Designing a Nanobody Against a CENP-V/GFA Domain Protein

What is the target? It is a CENP-V/GFA domain-containing protein from Rhodospirillales, and the sequence shown may be only one domain of it. The binder is a nanobody of 120 residues. All the structures and outcomes here are computed by a structure prediction model; no assay has measured any of them.

Target sequence: MSEGFLTGRCACGAFRYCFDPTGAVTDYCHCETCRRWSGAPVTAWAQVPRDRFEILAGTTKTFRSSPAAERHFCPECGSPVYMSGGDTIGIMLGTVDDASGLSPTAHGFETARLAWLHIEDGLPRWPKAPPYDEK

Starting nanobody: QVQLQESGGGLVQPGGSLRLSCAASGSGISTKAMGWYRQAPGKQREQVATISSYGVIFYADSVKGRFTISRDNAKNTVYLQMNSLKPEDTAVYYCNARSKGRPSGRGDSWGQGTQVTVSS

Modelled complex:
């Protein structure tokens, strides 16, 4: 099969990346940390293995939001761009140039969803992280 | 681990051209983003160009249209073709192999650099 890749950037363009979306795990996250960090009522993510993510330009500043997670944002414009933890990169779907093929497949942290936010998609909803593939 | 060796630097008149090469050894570069950086005396090292393992290319605005980065994975080599050189391009040029999944600069491999001087 031909291999695809996608590109993305922060709002100001100083930080740029590319990644192989093959096998990406995509979901919404309603958790409070994601809401506070992004300033949005919900976030959407594509998770890929670390070795499929490559930085093209710029640097990020980091915020360690938990022992397992570092959140990366552009120091110039403040855009949240990705999260790293262990062998995984979580990419903020809003920073992907063409995310049309990366629709979320589940809702995580549904118990933290703002009650007025209605996404009528019929997807599974989990009180915590969606169950990912067994490793 | 990958080791990098630059070559092709030198003295050139304004408007001239040079081609830099970066030979990698110790491991292959086919899965790595590769790049060129430069540092003039008294200035911070700045990105010049990057080519991803997927072939996606980034250029700094100051060199766009004049420089071309390329890679030959079979020869384990990265190139920087520099045309229409200007005195402000004078710097030591460094080849870089990116460490995957880490903040920029962490765990990267760097060459020793090659001097490019653009002067009348």
């Amino acid at each position: 099969m031909s291999e695809g890749f996608l590109t993305g950037r922060c709002a100001c363009g100083a930080f740029r990346y590319c990644f192989d979306p093959t096998g990406a795990v995509t979901d919404y996250c309603h958790c409070e940390t994601c809401r506070r960090w992004s300033g949005a009522p919900v976030t959407a993510w594509a998770q890929v293995p670390r070795d499929r993510f490559e930085i093209l330009a710029g640097t990020t500043k980091t915020f360690r939001s938990s022992p397992a997670a570092e959140r990366h944002f552009c120091p110039e414009c403040g855009s949240p761009v990705y999260m790293s933890g262990g062998d995984t990169i979580g990419i903020m779907l809003g920073t992907v140039d063409d995310a049309s093929g990366l629709s979320p497949t589940a809702h995580g942290f549904e118990t933290a969803r703002l009650a007025w936010l209605h996404i009528e998609d019929g997807l599974p909803r989990w009180p915590k992280a969606p169950p990912y593939d067994e490793k | 681990q990958v080791q990098l060796q630059e070559s092709g630097g030198g003295l050139v008149q304004p408007g001239g051209s040079l081609r830099l090469s970066c030979a990698a050894s110790g491991s292959g570069i086919s899965t790595k983003a590769m790049g060129w950086y430069r540092q003039a005396p008294g200035k911070q090292r700045e990105q010049v160009a990057t080519i991803s393992s997927y072939g996606v290319i980034f250029y700094a605005d100051s060199v766009k249209g004049r420089f071309t980065i390329s890679r030959d994975n079979a020869k384990n080599t990265v190139y920087l073709q520099m045309n229409s050189l200007k005195p402000e391009d004078t710097a030591v040029y460094y080849c870089n192999a990116r460490s995957k999944g880490r903040p920029s600069g962490r765990g990267d491999s760097w060459g020793q650099g090659t001097q490019v001087t653009v002067s009348s």

Where does the nanobody sit? Residues are numbered sequentially along each chain. The modelled site centers on the target's strand F53 to A57, with R50, D51 and R52 leading into it and F5, C18 and D20 close by. In the starting design, CDR2 supplies much of the contact: S53 hydrogen-bonds to the target's E54, Y54 lies over F5, C18, F19, D20 and E54, and V56 and F58 rest on greasy surface around L56. From CDR3, K100 pairs its positive charge with E54. The starting design is the first parent sequence.

What happens if two neighbors in CDR2 change together, S53T + Y54K?

Prediction: the pair comes out behind. T53 keeps both of S53's hydrogen bonds to E54 and also rests against it. K54, however, touches only F5, where Y54 covered five target residues and hydrogen-bonded to the backbone of R52. Losing the broad aromatic ring may be the cost, though this step alone cannot separate the two mutations. The parent sequence stays.

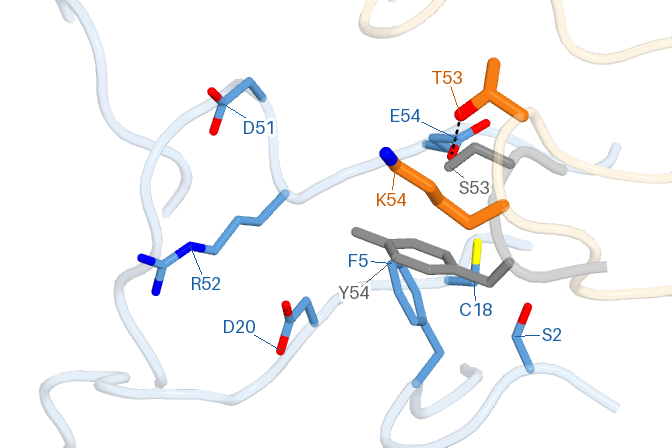
S53T + Y54K near target residues F5, D20 and E54, with the old side chains gray, the new ones orange and the target's residues blue. The close-ups each come from a single predicted structure, whose polar contacts are dashed; only those that persist from model to model count as bonds in the text.

Would a polar side chain serve better than proline in CDR3, as in P103Q?

Prediction: it comes out level with the parent sequence, which stays. P103 only grazes the target's H72, while Q103 lies against I55 and H72 and hydrogen-bonds to T60, including its backbone. The added contacts bring no predicted gain, and they do not tell us why.

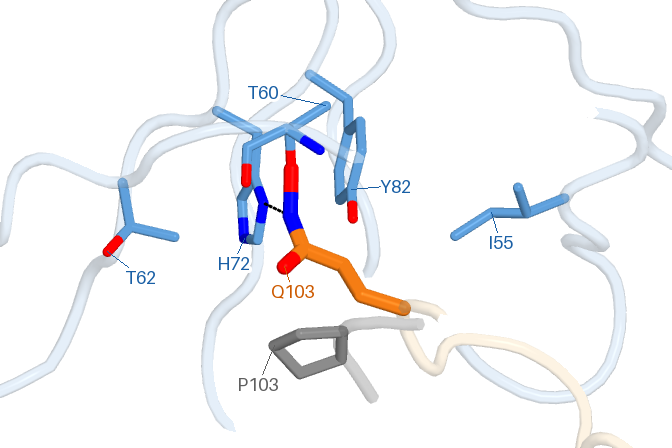
P103Q beside target residues I55, T60 and H72.

What does S53T do on its own?

Prediction: the single mutation comes out about even, so the parent sequence is unchanged. T53 again keeps both hydrogen bonds to E54 and adds contact with it. Threonine is serine with one extra methyl group, so a small effect is plausible. The result also shifts suspicion for the first step's shortfall toward Y54K.

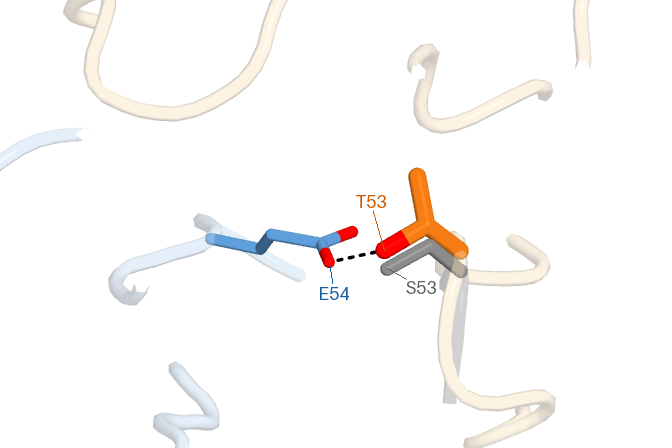
S53T facing target residue E54.

If position 54 in CDR2 takes a smaller ring, Y54H, how does the design fare?

Prediction: no real difference, and the parent sequence is kept. H54 touches only F5, giving up Y54's contacts with C18, F19, D20 and E54 and its hydrogen bond to the backbone of R52. Nearby, V56 gains contact with S2. So many lost contacts might suggest a penalty, but none is predicted. Perhaps a smaller aromatic ring is enough here.

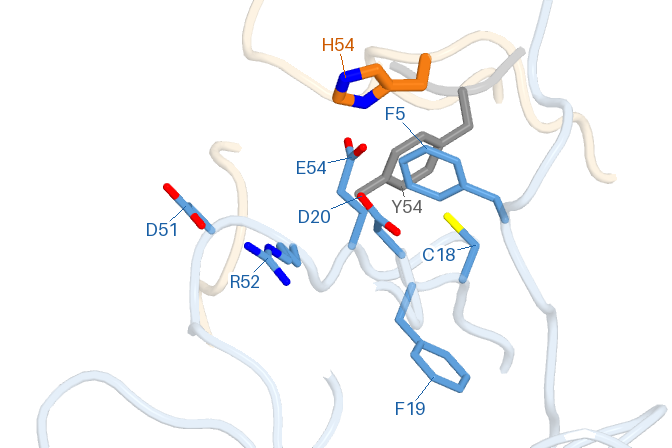
Y54H among target residues F5, C18, D20 and E54.

Now join that histidine to a second CDR2 mutation: what does S52A + Y54H do?

Prediction: this pair comes out behind, and the parent sequence stays. A52 rests on E54, which S52 only grazed, and H54 now hydrogen-bonds to E54 as well as touching F5. R98 also gains contacts, while V56 loses L56. Since Y54H alone is level, S52A is the likelier source of the shortfall, but the contacts do not explain it.

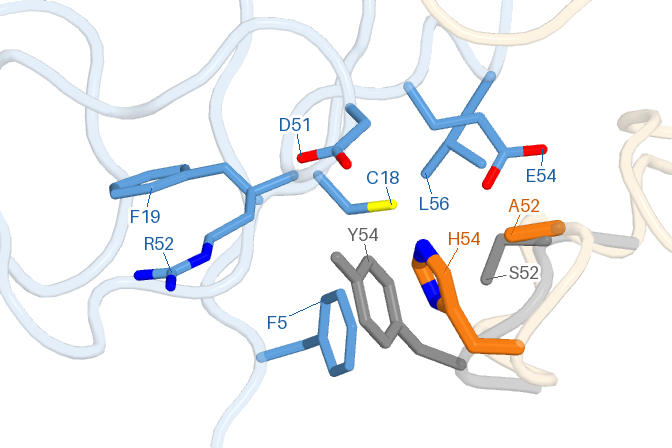
S52A + Y54H near target residues F5, C18, E54 and L56.

In CDR1, what if a small greasy residue becomes a small polar one, A33T?

Prediction: it comes out ahead, and the design with T33 becomes the parent sequence. A33 merely brushed E54; T33 hydrogen-bonds to it. The likely reason is that threonine has a hydroxyl group and alanine does not. The gain comes even though Y54 loses its contacts with C18 and F19 and its hydrogen bond to the backbone of R52.

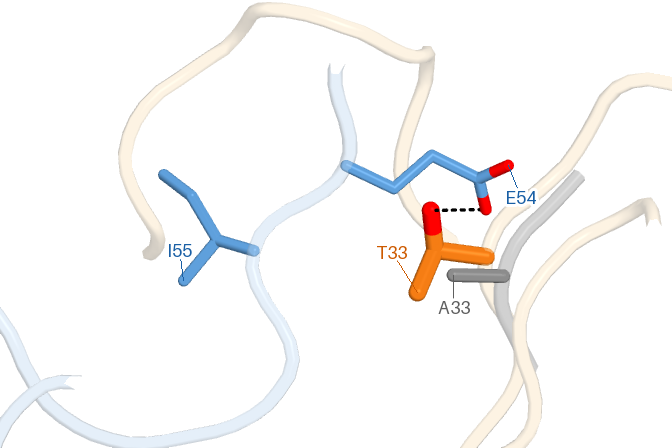
A33T with target residues E54 and I55.

Suppose S53T returns, this time with a CDR3 partner: S53T + R102Y?

Prediction: together they come out ahead, and both are carried into the new parent sequence. T53 holds its hydrogen bonds to E54 and rests against it. R102 only grazed I55, whereas Y102 lies against R50. An aromatic ring may suit that positively charged neighbor better than another arginine. S53T was level by itself in the earlier parent sequence, which points to R102Y, but no step tests R102Y alone.

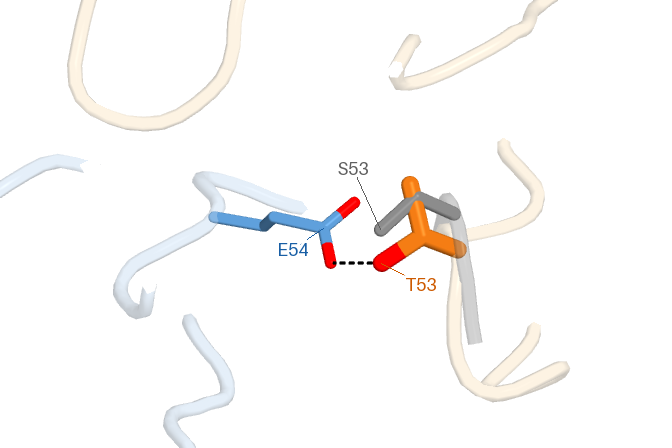
S53T, one of this step's two mutations, facing target residue E54.

Can a longer greasy side chain improve CDR2 at V56M?

Prediction: the two designs come out about equal, so the parent sequence remains. V56 touches F5, C18 and L56; M56 keeps only C18, while S52 gains contact with E54. Both side chains are greasy, which may be why the swap is tolerated.

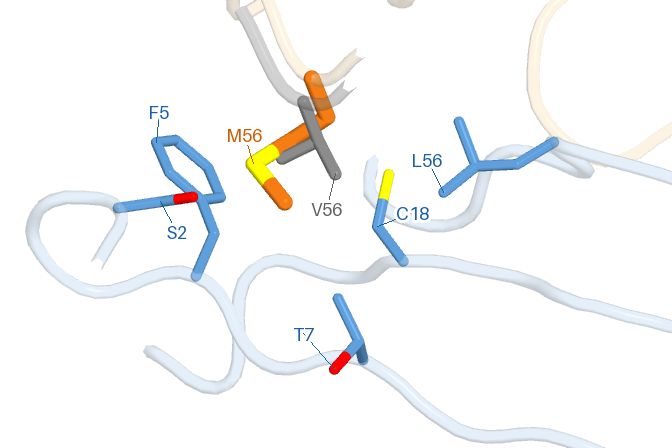
V56M near target residues F5, C18 and L56.

What of a pair that spans CDR1 and CDR3, T33N + R106K?

Prediction: it comes out behind, and the parent sequence holds. N33 keeps the hydrogen bond to E54 and adds one to the backbone of I55. R106 had a salt bridge with the target's E70, but K106 makes no steady contact, although it carries the same charge. That lost bridge may matter, yet the two mutations are not tested apart.

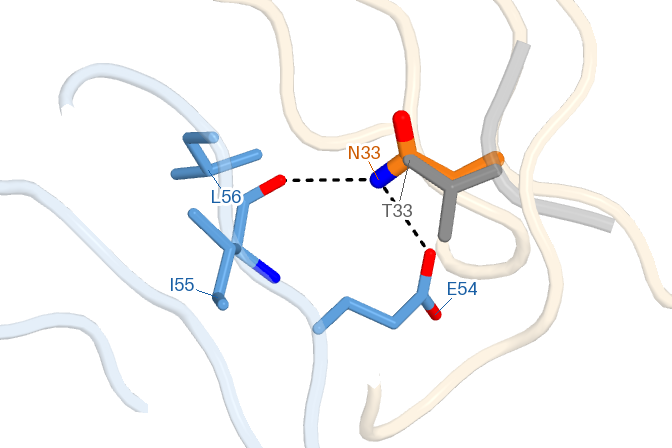
T33N, one of this step's two mutations, with target residues E54, I55 and L56.

Would an aromatic side chain do better than a charged one at R98F in CDR3?

Prediction: R98F comes out behind, so the parent sequence stays. R98 hydrogen-bonds to the backbone of I55; F98 only skims that residue. The salt bridge between R106 and E70 disappears too. Phenylalanine's side chain cannot hydrogen-bond, which probably accounts for part of the loss.

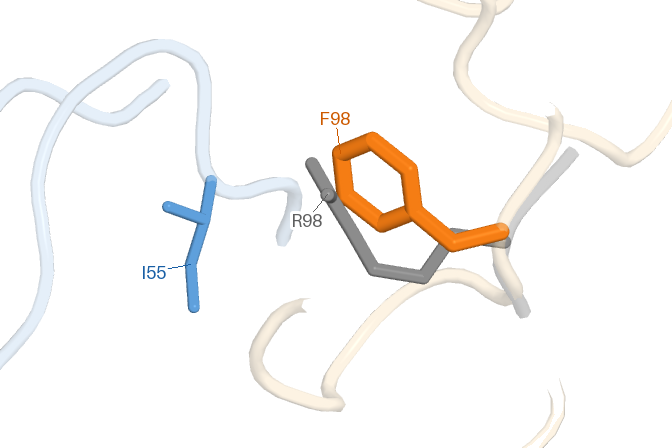
R98F beside target residue I55.

At the far end of CDR2, how does a larger aromatic residue do in F58W?

Prediction: it comes out ahead, and W58 enters the parent sequence. The contacts do not make this obvious: F58 lay on R16, L56 and A57, while W58 keeps only A57. The framework residue Q47 gains a hydrogen bond to the backbone of G58 but no longer rests on A57. Tryptophan's larger aromatic surface may help, though this is a guess.

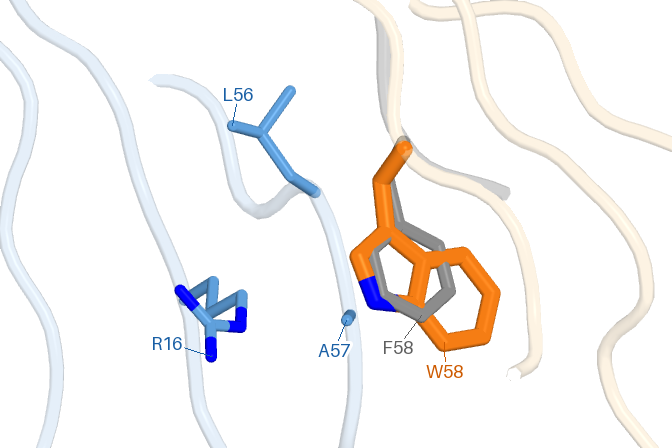
F58W near target residues R16, L56 and A57.

E54 is negatively charged, so what happens if CDR1 offers it a positive charge with T33K?

Prediction: T33K comes out far behind, and the parent sequence is kept. K33 gives up the hydrogen bond to E54 and makes one to the backbone of I55 instead. Around it, R98 loses its own bond to I55, K100 loses contact with E54, and G101 loses its backbone pairing with F53. Lysine is much longer than threonine and may crowd these neighbors.

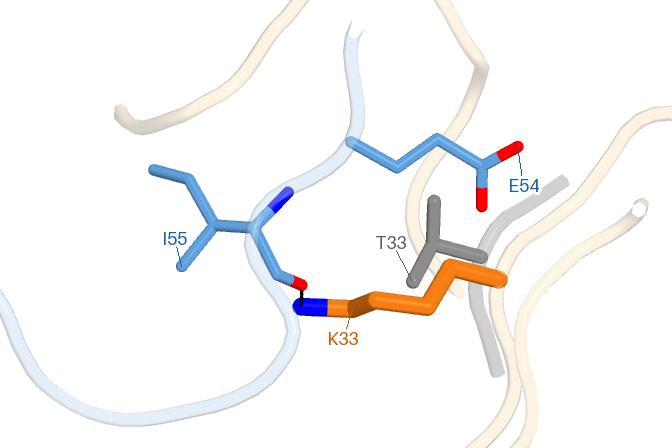
T33K near target residues E54 and I55.

And a negative charge there, paired with a smaller residue in CDR2: T33D + Y54T?

Prediction: this pair also comes out far behind, leaving the parent sequence in place. The model cannot place either new side chain reliably, so there are no new contacts to read. T33 had hydrogen-bonded to E54, and Y54 had rested on F5 and D20. Aspartate and E54 are both negative and should repel, but the share owed to each mutation is unknown.

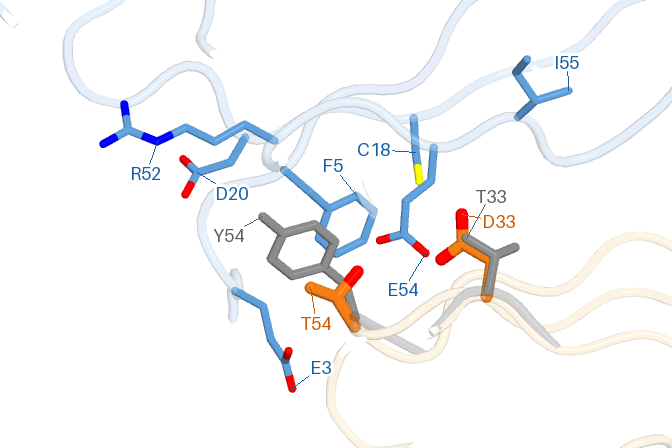
T33D + Y54T laid onto the earlier design's pose, near target residues F5, D20 and E54.

If the charge stays but the side chain changes, as in K100R in CDR3, what follows?

Prediction: K100R comes out level, and the parent sequence stays. R100 reproduces the contacts of K100: a hydrogen bond to the backbone of D51, and contact with D51 and E54. Two positively charged side chains appear interchangeable beside these two acids.

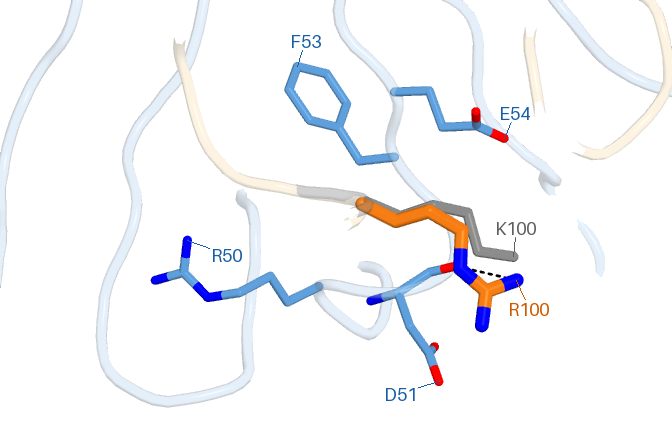
K100R beside target residues D51 and E54.

What does an acid do in CDR2 when it arrives alone, as S52D?

Prediction: it comes out far behind, and the parent sequence is retained. S52 only skims C18, E54 and L56, and the model has no dependable placement for D52. Repulsion between its negative charge and that of E54 is a likely reason.

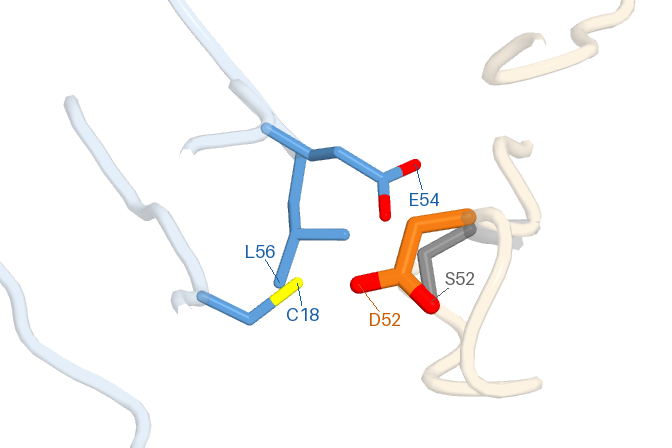
S52D laid onto the earlier design's pose, near target residues C18, E54 and L56.

Returning to position 103 in CDR3, what does a bulky ring do in P103F?

Prediction: P103F comes out behind, so the parent sequence is not replaced. P103 lightly touches I55 and Y82; F103 moves onto H72, and R98 loses its hydrogen bond to the backbone of I55. The larger ring may disturb its neighbors, whereas the polar Q103 was tolerated in an earlier parent sequence.

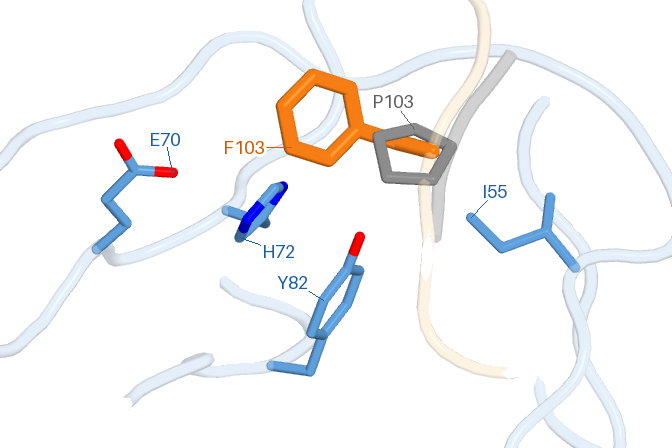
P103F near target residues I55, H72 and Y82.

So which design is best overall? It is the parent sequence that gained F58W, now carrying A33T, S53T, F58W and R102Y, and it comes out far ahead of the starting design in the prediction.

Final nanobody: QVQLQESGGGLVQPGGSLRLSCAASGSGISTKTMGWYRQAPGKQREQVATISTYGVIWYADSVKGRFTISRDNAKNTVYLQMNSLKPEDTAVYYCNARSKGYPSGRGDSWGQGTQVTVSS

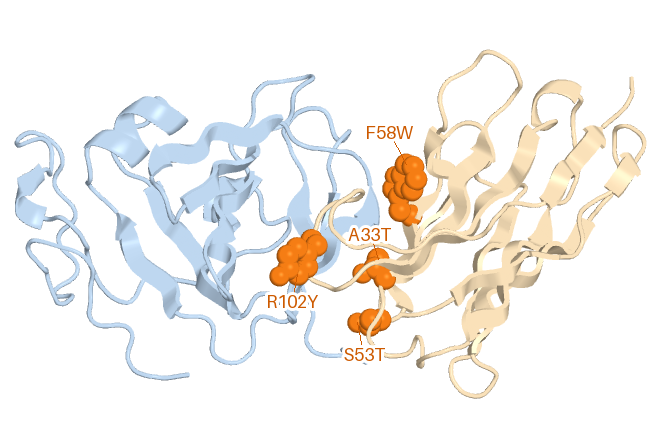
The whole final complex, with the target pale blue, the binder pale orange and the side chains that differ from the start as orange spheres.

What, then, does this target want from a binder? The predictions favor small polar side chains facing E54: threonine at 33, and serine or threonine at 53. Position 33 looks demanding, since lysine there falls far behind. Acids near E54 are best avoided: S52D fails badly alone, and T33D does so in a pair. S52 itself is best left alone.

Around F5, C18 and L56, the predictions favor a greasy residue at 56, where valine and methionine are level. At 54 they accept tyrosine or histidine; lysine and threonine appear only in pairs that fall behind. Tryptophan is favored at 58, for reasons the contacts leave unclear.

In CDR3, position 100 wants a positive charge beside D51 and E54, and position 98 wants arginine, which can reach the backbone of I55. R106 is worth keeping for its salt bridge with E70, although its replacement was tested only alongside T33N. Tyrosine at 102 is promising next to R50, but it was tested only with S53T. At 103, proline or glutamine is expected to serve better than a bulky phenylalanine. Finally, more contacts do not guarantee a better prediction, as P103Q shows.